Mutating a minibinder against TsaE

The target is tRNA threonylcarbamoyladenosine biosynthesis protein TsaE from the Patescibacteria group.

Target sequence: MKHLQKSFISHNQEETENFAKELASDILSEKNSAGQGAIVVALFGDLGAGKTTFARAFAEALGVKEKAKSPTFIIFRKSRIKNLPAGEAGQESRIKNFYHFDVYRIHNEKEILNLGWEEIISNPQNIVLVEWAEKIEKILPDSAIRIEIKHLKDNEREIAVNF

Starting binder: MTPEEERAEKKRLMGYAGEQWEVYSGQYELYSNELIAAIKAGDDAGIEDAAEDAEVAIDNLKDVMGFVRRLMKKP

Co-folded model of the target and the binder:
């Protein structure tokens, strides 16, 4: 099946945040999210394009608690997802964990493989978000949702999504 | 990759593990203190929140330990 591609213009931080929240909600509400592995969202874009703004809003929509004073970076972070919708038949959602990777500091994708990447993305209980996905493009699963955020002018961003 | 390159890569990855360990051990300490305070206050919702946050910190520490073990198995 061919991936759908669409793009739109975000006029400010709020619109970028709203899109991130909508995507997270869509991922959580899909009844048949029982793919063979984790749902991977890969963020592409230059420094200052809005990847961190997107990531924060995405995590918030999953119900991931923000820490009061987080360090400026870590390679990856695992959190429990708390905004799980109740199943129609009362069934427990399979999605449980959120992994947030920021791969800015790595030298090559083998470093991410050595951190246990394959185990993480093979687990259908995980949603994985990757900032600076350009650095590990070769190891992204084919099913990854690819999001490119490009600064246009002023507060405008072009957000391209490829499923 | 040469043995020297492998050692350098392993050293960098162990450095990343150390940074993550420092962050999550600090978070565990923070949430453990919040749990103690909630217990003393009889705050049932606060107890549940702090316990879950502490458990998440523990999960992350376990992941770091797993990562370190994987690094030690590399040739």

All structures and binding outcomes here are computed predictions, not measurements.

Round 1. The first mutation is tyrosine 16 to glutamine. This helix 1 tyrosine lies against the target's Ile75 and Arg105 and hydrogen bonds to the Arg105 backbone. The variant is predicted to bind more loosely than the parent sequence (the best design so far), which stays. No reliable binding pose emerges, plausibly because glutamine cannot replace the ring's broad packing surface.

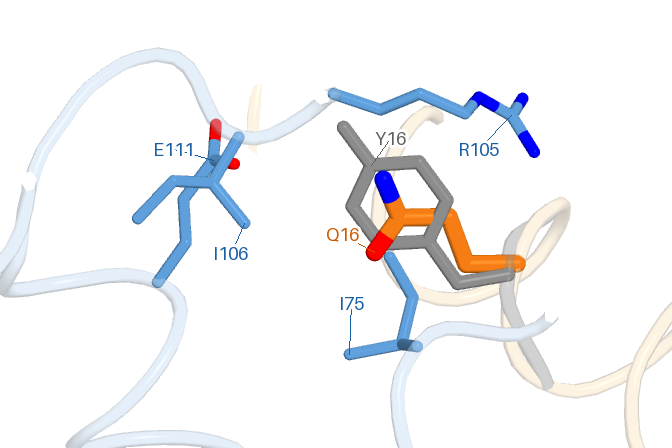
Tyrosine 16 to glutamine, overlaid on the parent's pose, with the old side chain gray, the new one orange, and target Ile75, Arg105, Ile106 and Glu111 blue. Only one of the repeated predictions is pictured each time, with dashes for its possible hydrogen bonds; a bond that most other predictions lack is treated as absent in the text.

Round 2. In helix 2, aspartate 53 to serine replaces a residue that forms salt bridges with target Lys65 and Lys82. Predicted affinity is roughly conserved, and the parent sequence is retained. Serine only grazes Lys65, suggesting that those bridges contribute little overall.

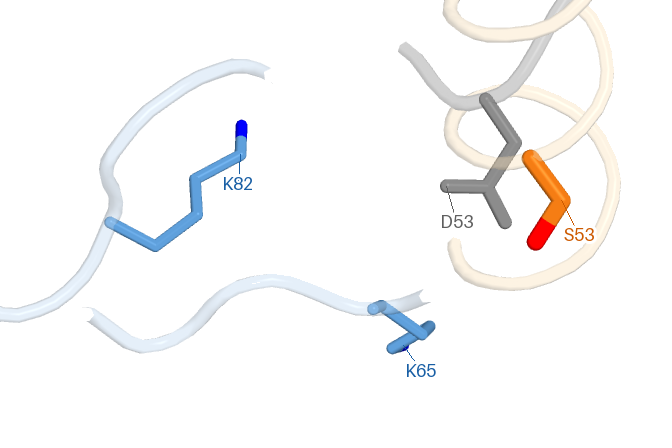
Aspartate 53 to serine, beside target Lys65 and Lys82.

Round 3. Glutamate 9 to glutamine and tyrosine 24 to leucine accompany tyrosine 16 to glutamine. On the target, position 9 contacts Glu111 and Asn114, while position 24 contacts Ile74, Arg77 and the Phe76 backbone. The computed effect on binding is unfavorable, so all three are dropped. The pose is uncertain. Since Gln16 hurts on its own, this says little about the other two.

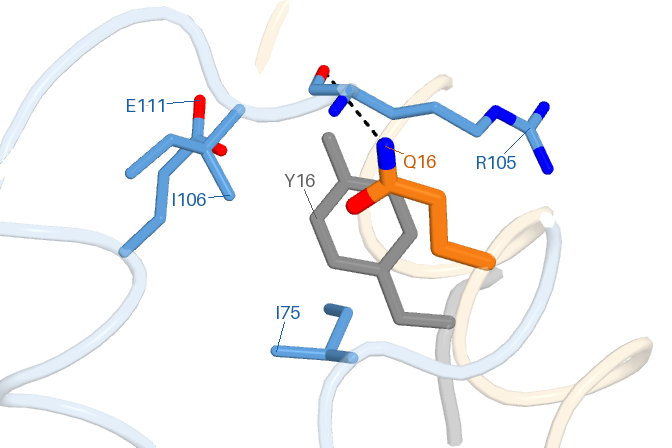
Tyrosine 16 to glutamine, near target Ile75 and Arg105.

Round 4. Glutamine 20 to methionine changes a helix 1 residue that touches target Ile74 and Phe76 and hydrogen bonds to the Phe76 backbone. The verdict is a predicted gain, and this becomes the parent sequence. Methionine keeps the Phe76 packing without the hydrogen bond, while binder Tyr16 trades target Arg105 for Glu111. A flexible, nonpolar side chain probably suits this hydrophobic patch better than an amide.

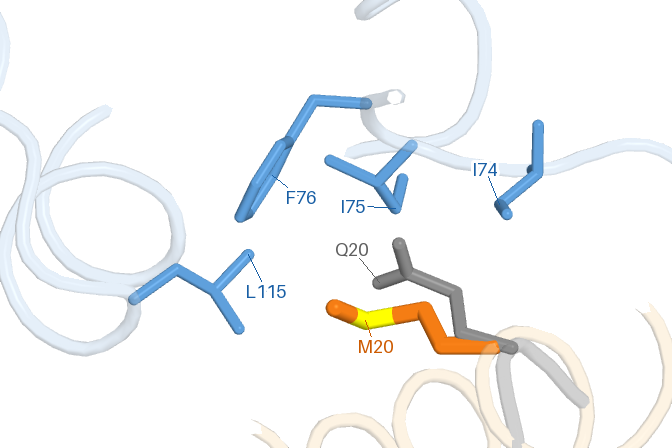
Glutamine 20 to methionine, with target Ile74, Ile75, Phe76 and Leu115.

Round 5. This round combines methionine 1 to tyrosine, tyrosine 24 to tryptophan and valine 56 to tyrosine. Met1 skims target Lys110, Tyr24 meets target Ile74, Phe76 and Arg77, and Val56 rests on target Arg80. When you put these into the binder, predicted affinity falls sharply, so none is kept. The complex cannot be modelled with confidence. Larger rings at 24 and 56 may crowd the target's strand, but their effects aren't separable.

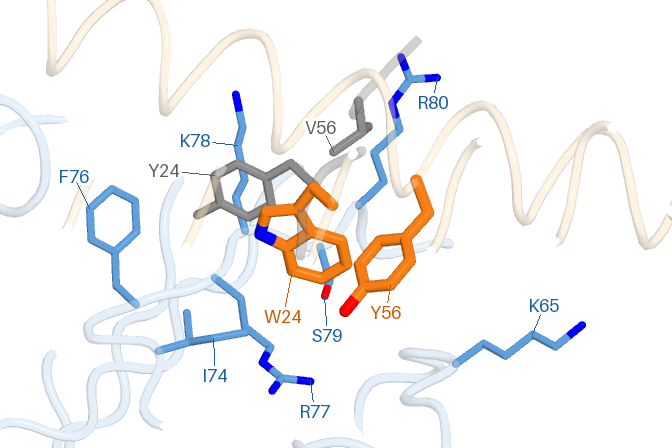
Tyrosine 24 to tryptophan and valine 56 to tyrosine, facing target Ile74, Arg77 and Arg80.

Round 6. Phenylalanine 67 to tyrosine adds a hydroxyl to a helix 2 ring that sits on target Leu115. Binding is expected to be looser, and the parent sequence stands. Tyrosine still touches Leu115, so the contacts don't explain the drop. Placing a polar group against a hydrophobic surface is one possible cost.

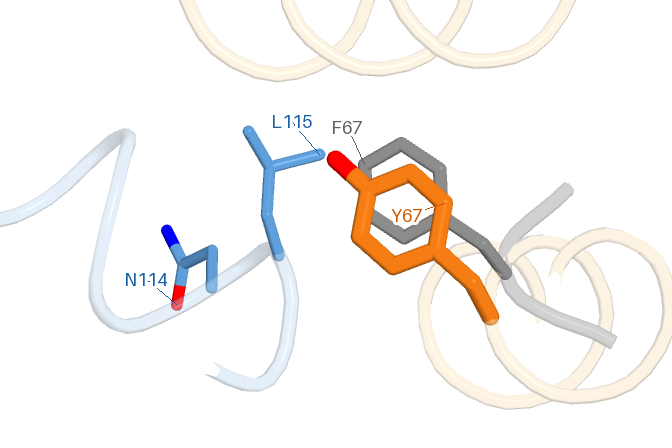
Phenylalanine 67 to tyrosine, beside target Asn114 and Leu115.

Round 7. Methionine 20 to leucine alters the side chain lying against target Phe76. Modelled affinity is severely compromised, so methionine stays. The variant has no dependable pose. Hydrophobicity alone seems insufficient here, and branched leucine may not fit where the slimmer methionine and glutamine do.

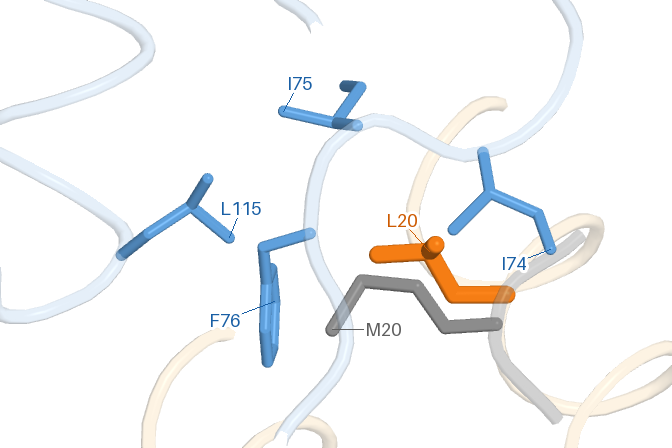
Methionine 20 to leucine, with target Ile74, Ile75, Phe76 and Leu115.

Round 8. Glutamate 19 to leucine replaces a helix 1 acid that touches target Thr72 and pairs with target Arg105. The predicted effect is strongly unfavorable, and the mutation is discarded. No convincing pose is found. A nonpolar side chain may be a poor neighbor for the charged arginine.

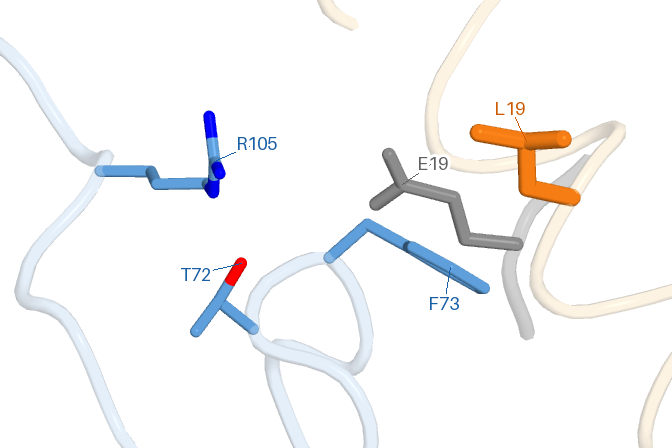
Glutamate 19 to leucine, near target Thr72, Phe73 and Arg105.

Round 9. Tyrosine 16 to leucine, methionine 20 to glutamine and leucine 30 to lysine come together. Tyr16 contacts target Ile75 and Glu111, Met20 target Phe76, and Leu30 target Lys67. The computed verdict is a loss, leaving the parent sequence unchanged. In a shifted pose, Leu16 keeps only Ile75, Gln20 hydrogen bonds to the target backbone, and Lys30 has no lasting partner. Undoing round 4 probably contributes, though no mutation is isolated.

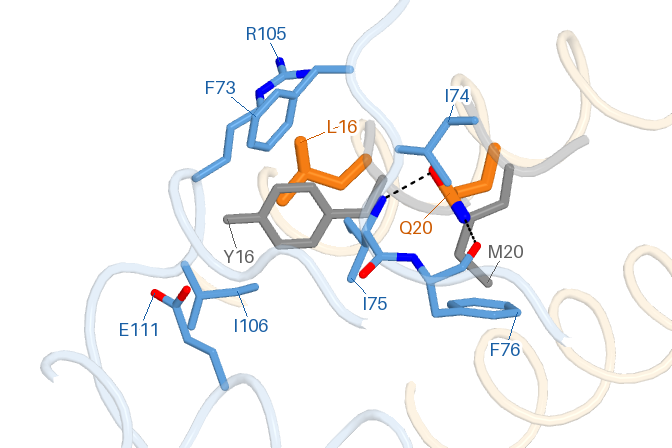
Tyrosine 16 to leucine and methionine 20 to glutamine, with target Ile75, Phe76 and Glu111.

Round 10. Asparagine 60 to glutamine lengthens a helix 2 side chain that hydrogen bonds to the backbone of target Lys78. With this in the binder, expected affinity drops steeply, so asparagine remains. The binder's placement becomes unreliable. A backbone partner has little freedom to move, so one extra methylene could put the amide out of register.

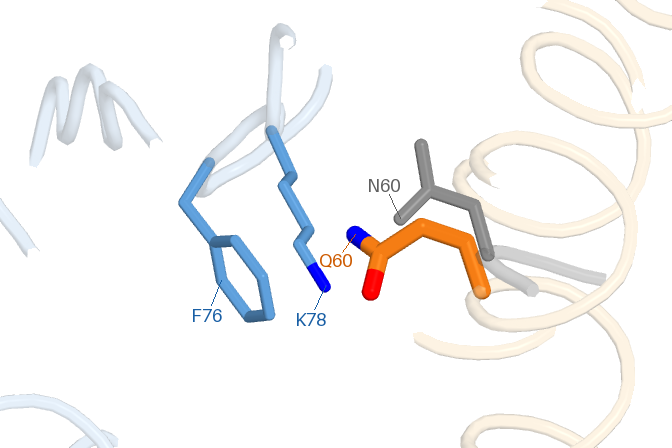
Asparagine 60 to glutamine, beside target Phe76 and Lys78.

Round 11. The mutations are glutamate 19 to serine, valine 56 to tyrosine and asparagine 60 to glutamate. Glu19 contacts target Thr72 and Arg105, Val56 target Arg80, and Asn60 the target's Lys78 backbone. Binding is predicted to be far looser, and none carries forward. There is no trustworthy pose to inspect. Glutamate cannot donate a hydrogen bond as asparagine can, but any of the three could be responsible.

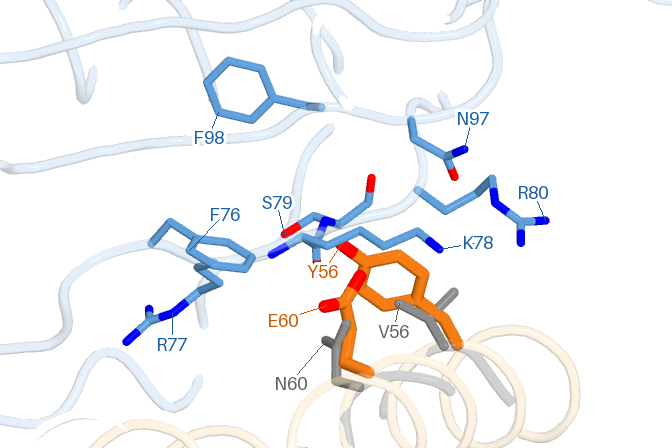
Valine 56 to tyrosine and asparagine 60 to glutamate, overlaid on the parent's pose near target Lys78 and Arg80.

Round 12. Phenylalanine 67 to tryptophan enlarges the ring on target Leu115. Computed affinity is about conserved, and the parent sequence stays. Tryptophan reaches both Leu115 and Phe76 on the target, and binder Leu13 picks up Leu115 too. Extra contacts apparently need not bring a net benefit.

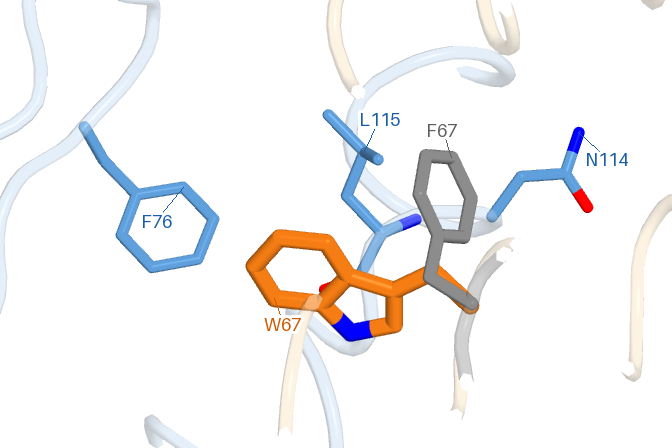
Phenylalanine 67 to tryptophan, with target Phe76, Asn114 and Leu115.

Round 13. Phenylalanine 67 to alanine cuts the same ring on target Leu115 back to a methyl group. The predicted effect is favorable, and Ala67 joins the parent sequence. The pose shifts, with binder Ala67 and Leu13 both touching Leu115. A small residue may let the helices settle differently, although tryptophan's neutral result rules out a simple size trend.

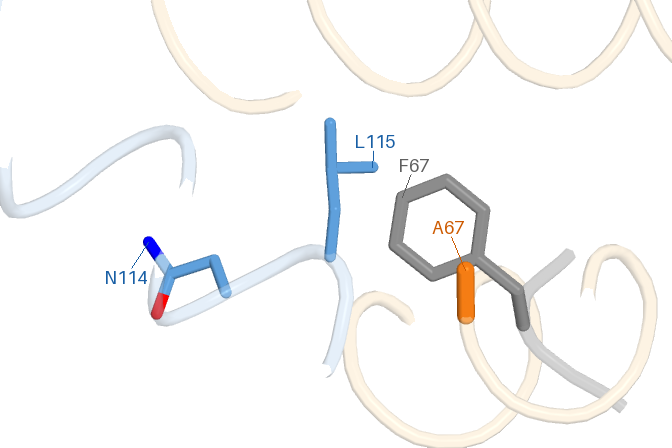
Phenylalanine 67 to alanine, beside target Asn114 and Leu115.

Round 14. Glutamate 9 to serine changes a helix 1 residue that hydrogen bonds to target Asn114 and now lies against target Glu111. The modelled verdict is a gain, so serine is kept. It hydrogen bonds to Glu111, probably turning repulsion between two acids into an attraction.

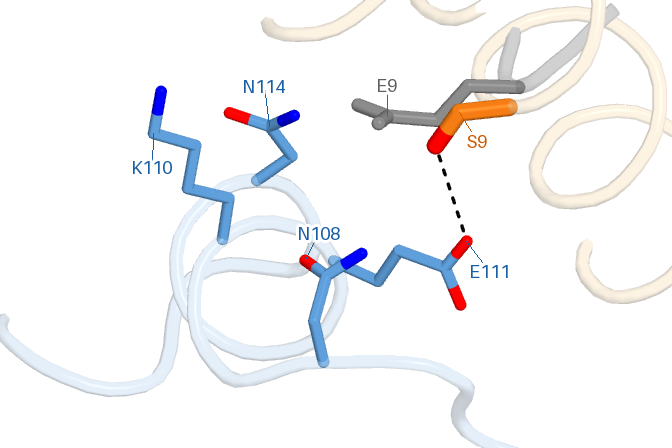
Glutamate 9 to serine, near target Lys110, Glu111 and Asn114.

Round 15. Glutamine 27 to glutamate puts a charge at a helix 1 position that currently has no consistent target contact. When you make this mutation, predicted affinity rises, and it carries forward. Glu27 forms a salt bridge with target Arg77, and binder Asp59 gains one with target Lys78. The acid likely helps by complementing this basic strand.

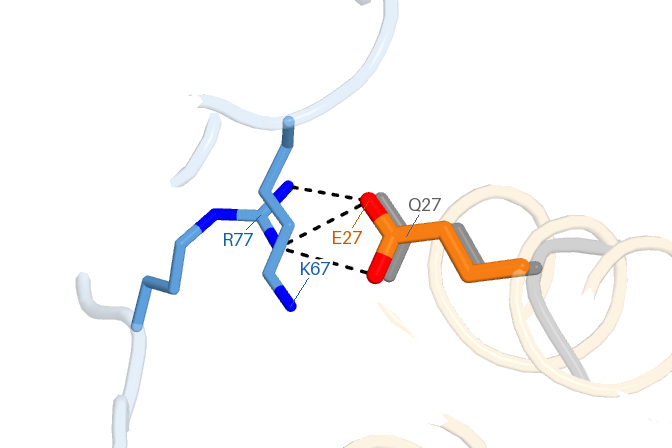
Glutamine 27 to glutamate, with target Lys67 and Arg77.

Round 16. This round combines glutamate 19 to aspartate, tyrosine 24 to phenylalanine and lysine 74 to leucine. Glu19 pairs with target Arg105, Tyr24 touches target Arg77 and hydrogen bonds to the Phe76 backbone, and the binder's loop residue Lys74 brushes target Asn114. Binding is predicted to be tighter, and all three enter the parent sequence. Asp19 touches target Thr72 without the salt bridge, Phe24 lies against target Ile74 and Arg77, and Leu74 rests on Asn114. Better packing may outweigh the lost polar bonds, but no single mutation can take the credit.

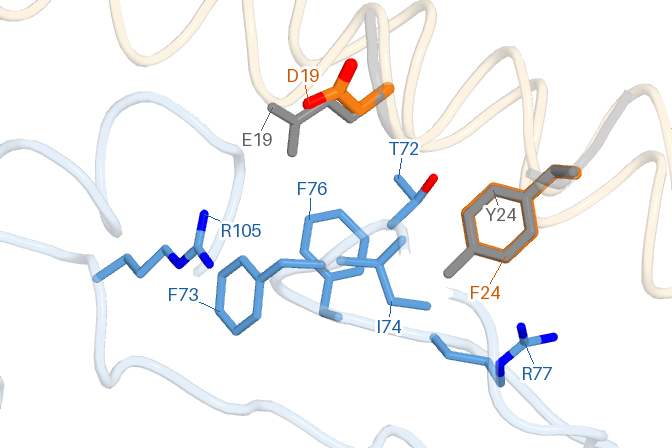
Tyrosine 24 to phenylalanine and glutamate 19 to aspartate, with target Thr72, Ile74, Arg77 and Arg105.

Round 17. Leucine 71 to tryptophan enlarges a helix 2 residue in light contact with target Asn114 and Leu115. Predicted affinity is badly compromised, so leucine stays. Tryptophan contacts both, plus target Ile75 and the Glu111 backbone. However, binder Glu6, Ser9 and Leu13 lose their respective interactions with target Lys110, Glu111 and Leu115, suggesting that the ring displaces the start of helix 1.

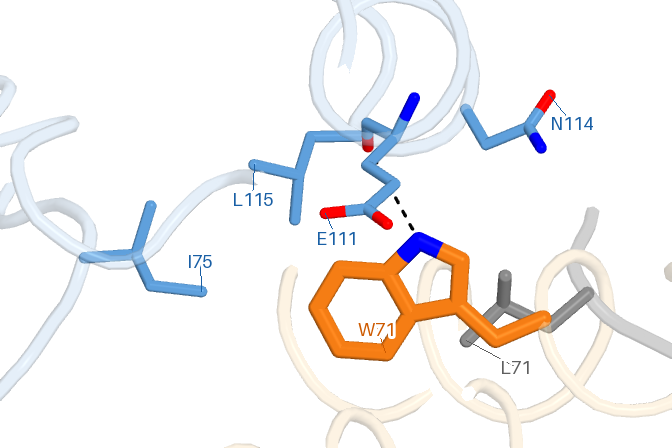
Leucine 71 to tryptophan, among target Ile75, Glu111, Asn114 and Leu115.

Round 18. Arginine 12 to serine comes with glutamate 27 to lysine and aspartate 53 to glycine. Arg12 bonds to target His107 and Glu111, Glu27 pairs with target Arg77, and Asp53 just reaches target Lys82. The computed effect is unfavorable, and the parent sequence stands. Ser12 and Gly53 make no persistent contact, Lys27 hydrogen bonds to the backbone of target Ala68, and binder Asp59 loses target Lys78. Lost salt bridges and glycine's low helix propensity could both contribute.

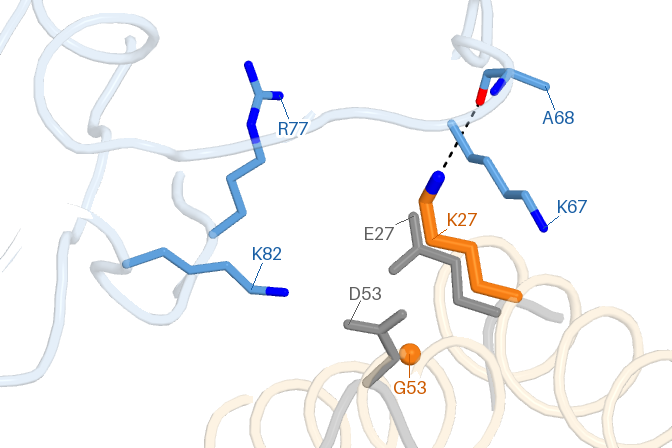
Glutamate 27 to lysine and aspartate 53 to glycine, near target Ala68, Arg77 and Lys82.

The best design overall comes from round 16 and is predicted to bind far better than the start. It carries Ser9, Asp19, Met20, Phe24, Glu27, Ala67 and Leu74.

Final binder: MTPEEERASKKRLMGYAGDMWEVFSGEYELYSNELIAAIKAGDDAGIEDAAEDAEVAIDNLKDVMGAVRRLMKLP

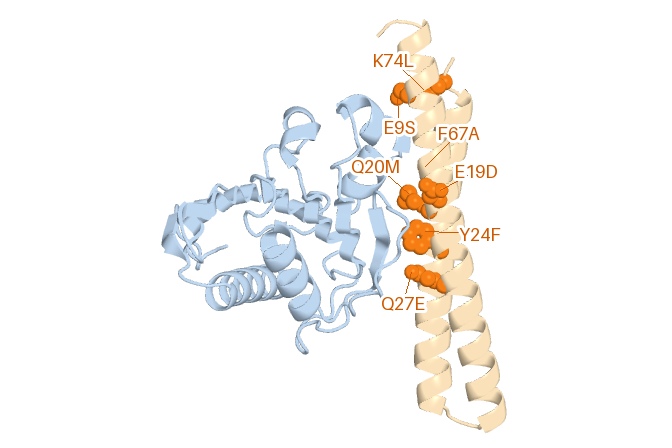
The final complex, with the target pale blue, the binder pale orange and side chains that differ from the start as orange spheres.

So what does this target want? The predictions favor a hydrophobic center on helix 1, where binder Tyr16, Met20, Val23 and Phe24 cover target Ile74 through Phe76. Tyrosine beats glutamine at 16, and methionine beats both glutamine and leucine at 20. The case for Phe24 rests on combined mutations. Against target Leu115, alanine is the best residue tried at 67, with binder Leu13 packing alongside.

Around that center, the predictions favor matched polar groups: acids at 27 and 59 facing target Arg77, Lys78 and Arg80, and asparagine at 60 for the Lys78 backbone. Target Glu111 is met by binder Ser9 and Arg12. An acid at 19 appears suitable even without a salt bridge, while the one at 53 seems dispensable.

The predictions argue against leucine at 19 or 20, glutamine at 60, tyrosine at 67, tryptophan at 71 and an acid at 9 beside target Glu111. They also favor judging each new contact by what it displaces elsewhere in the interface.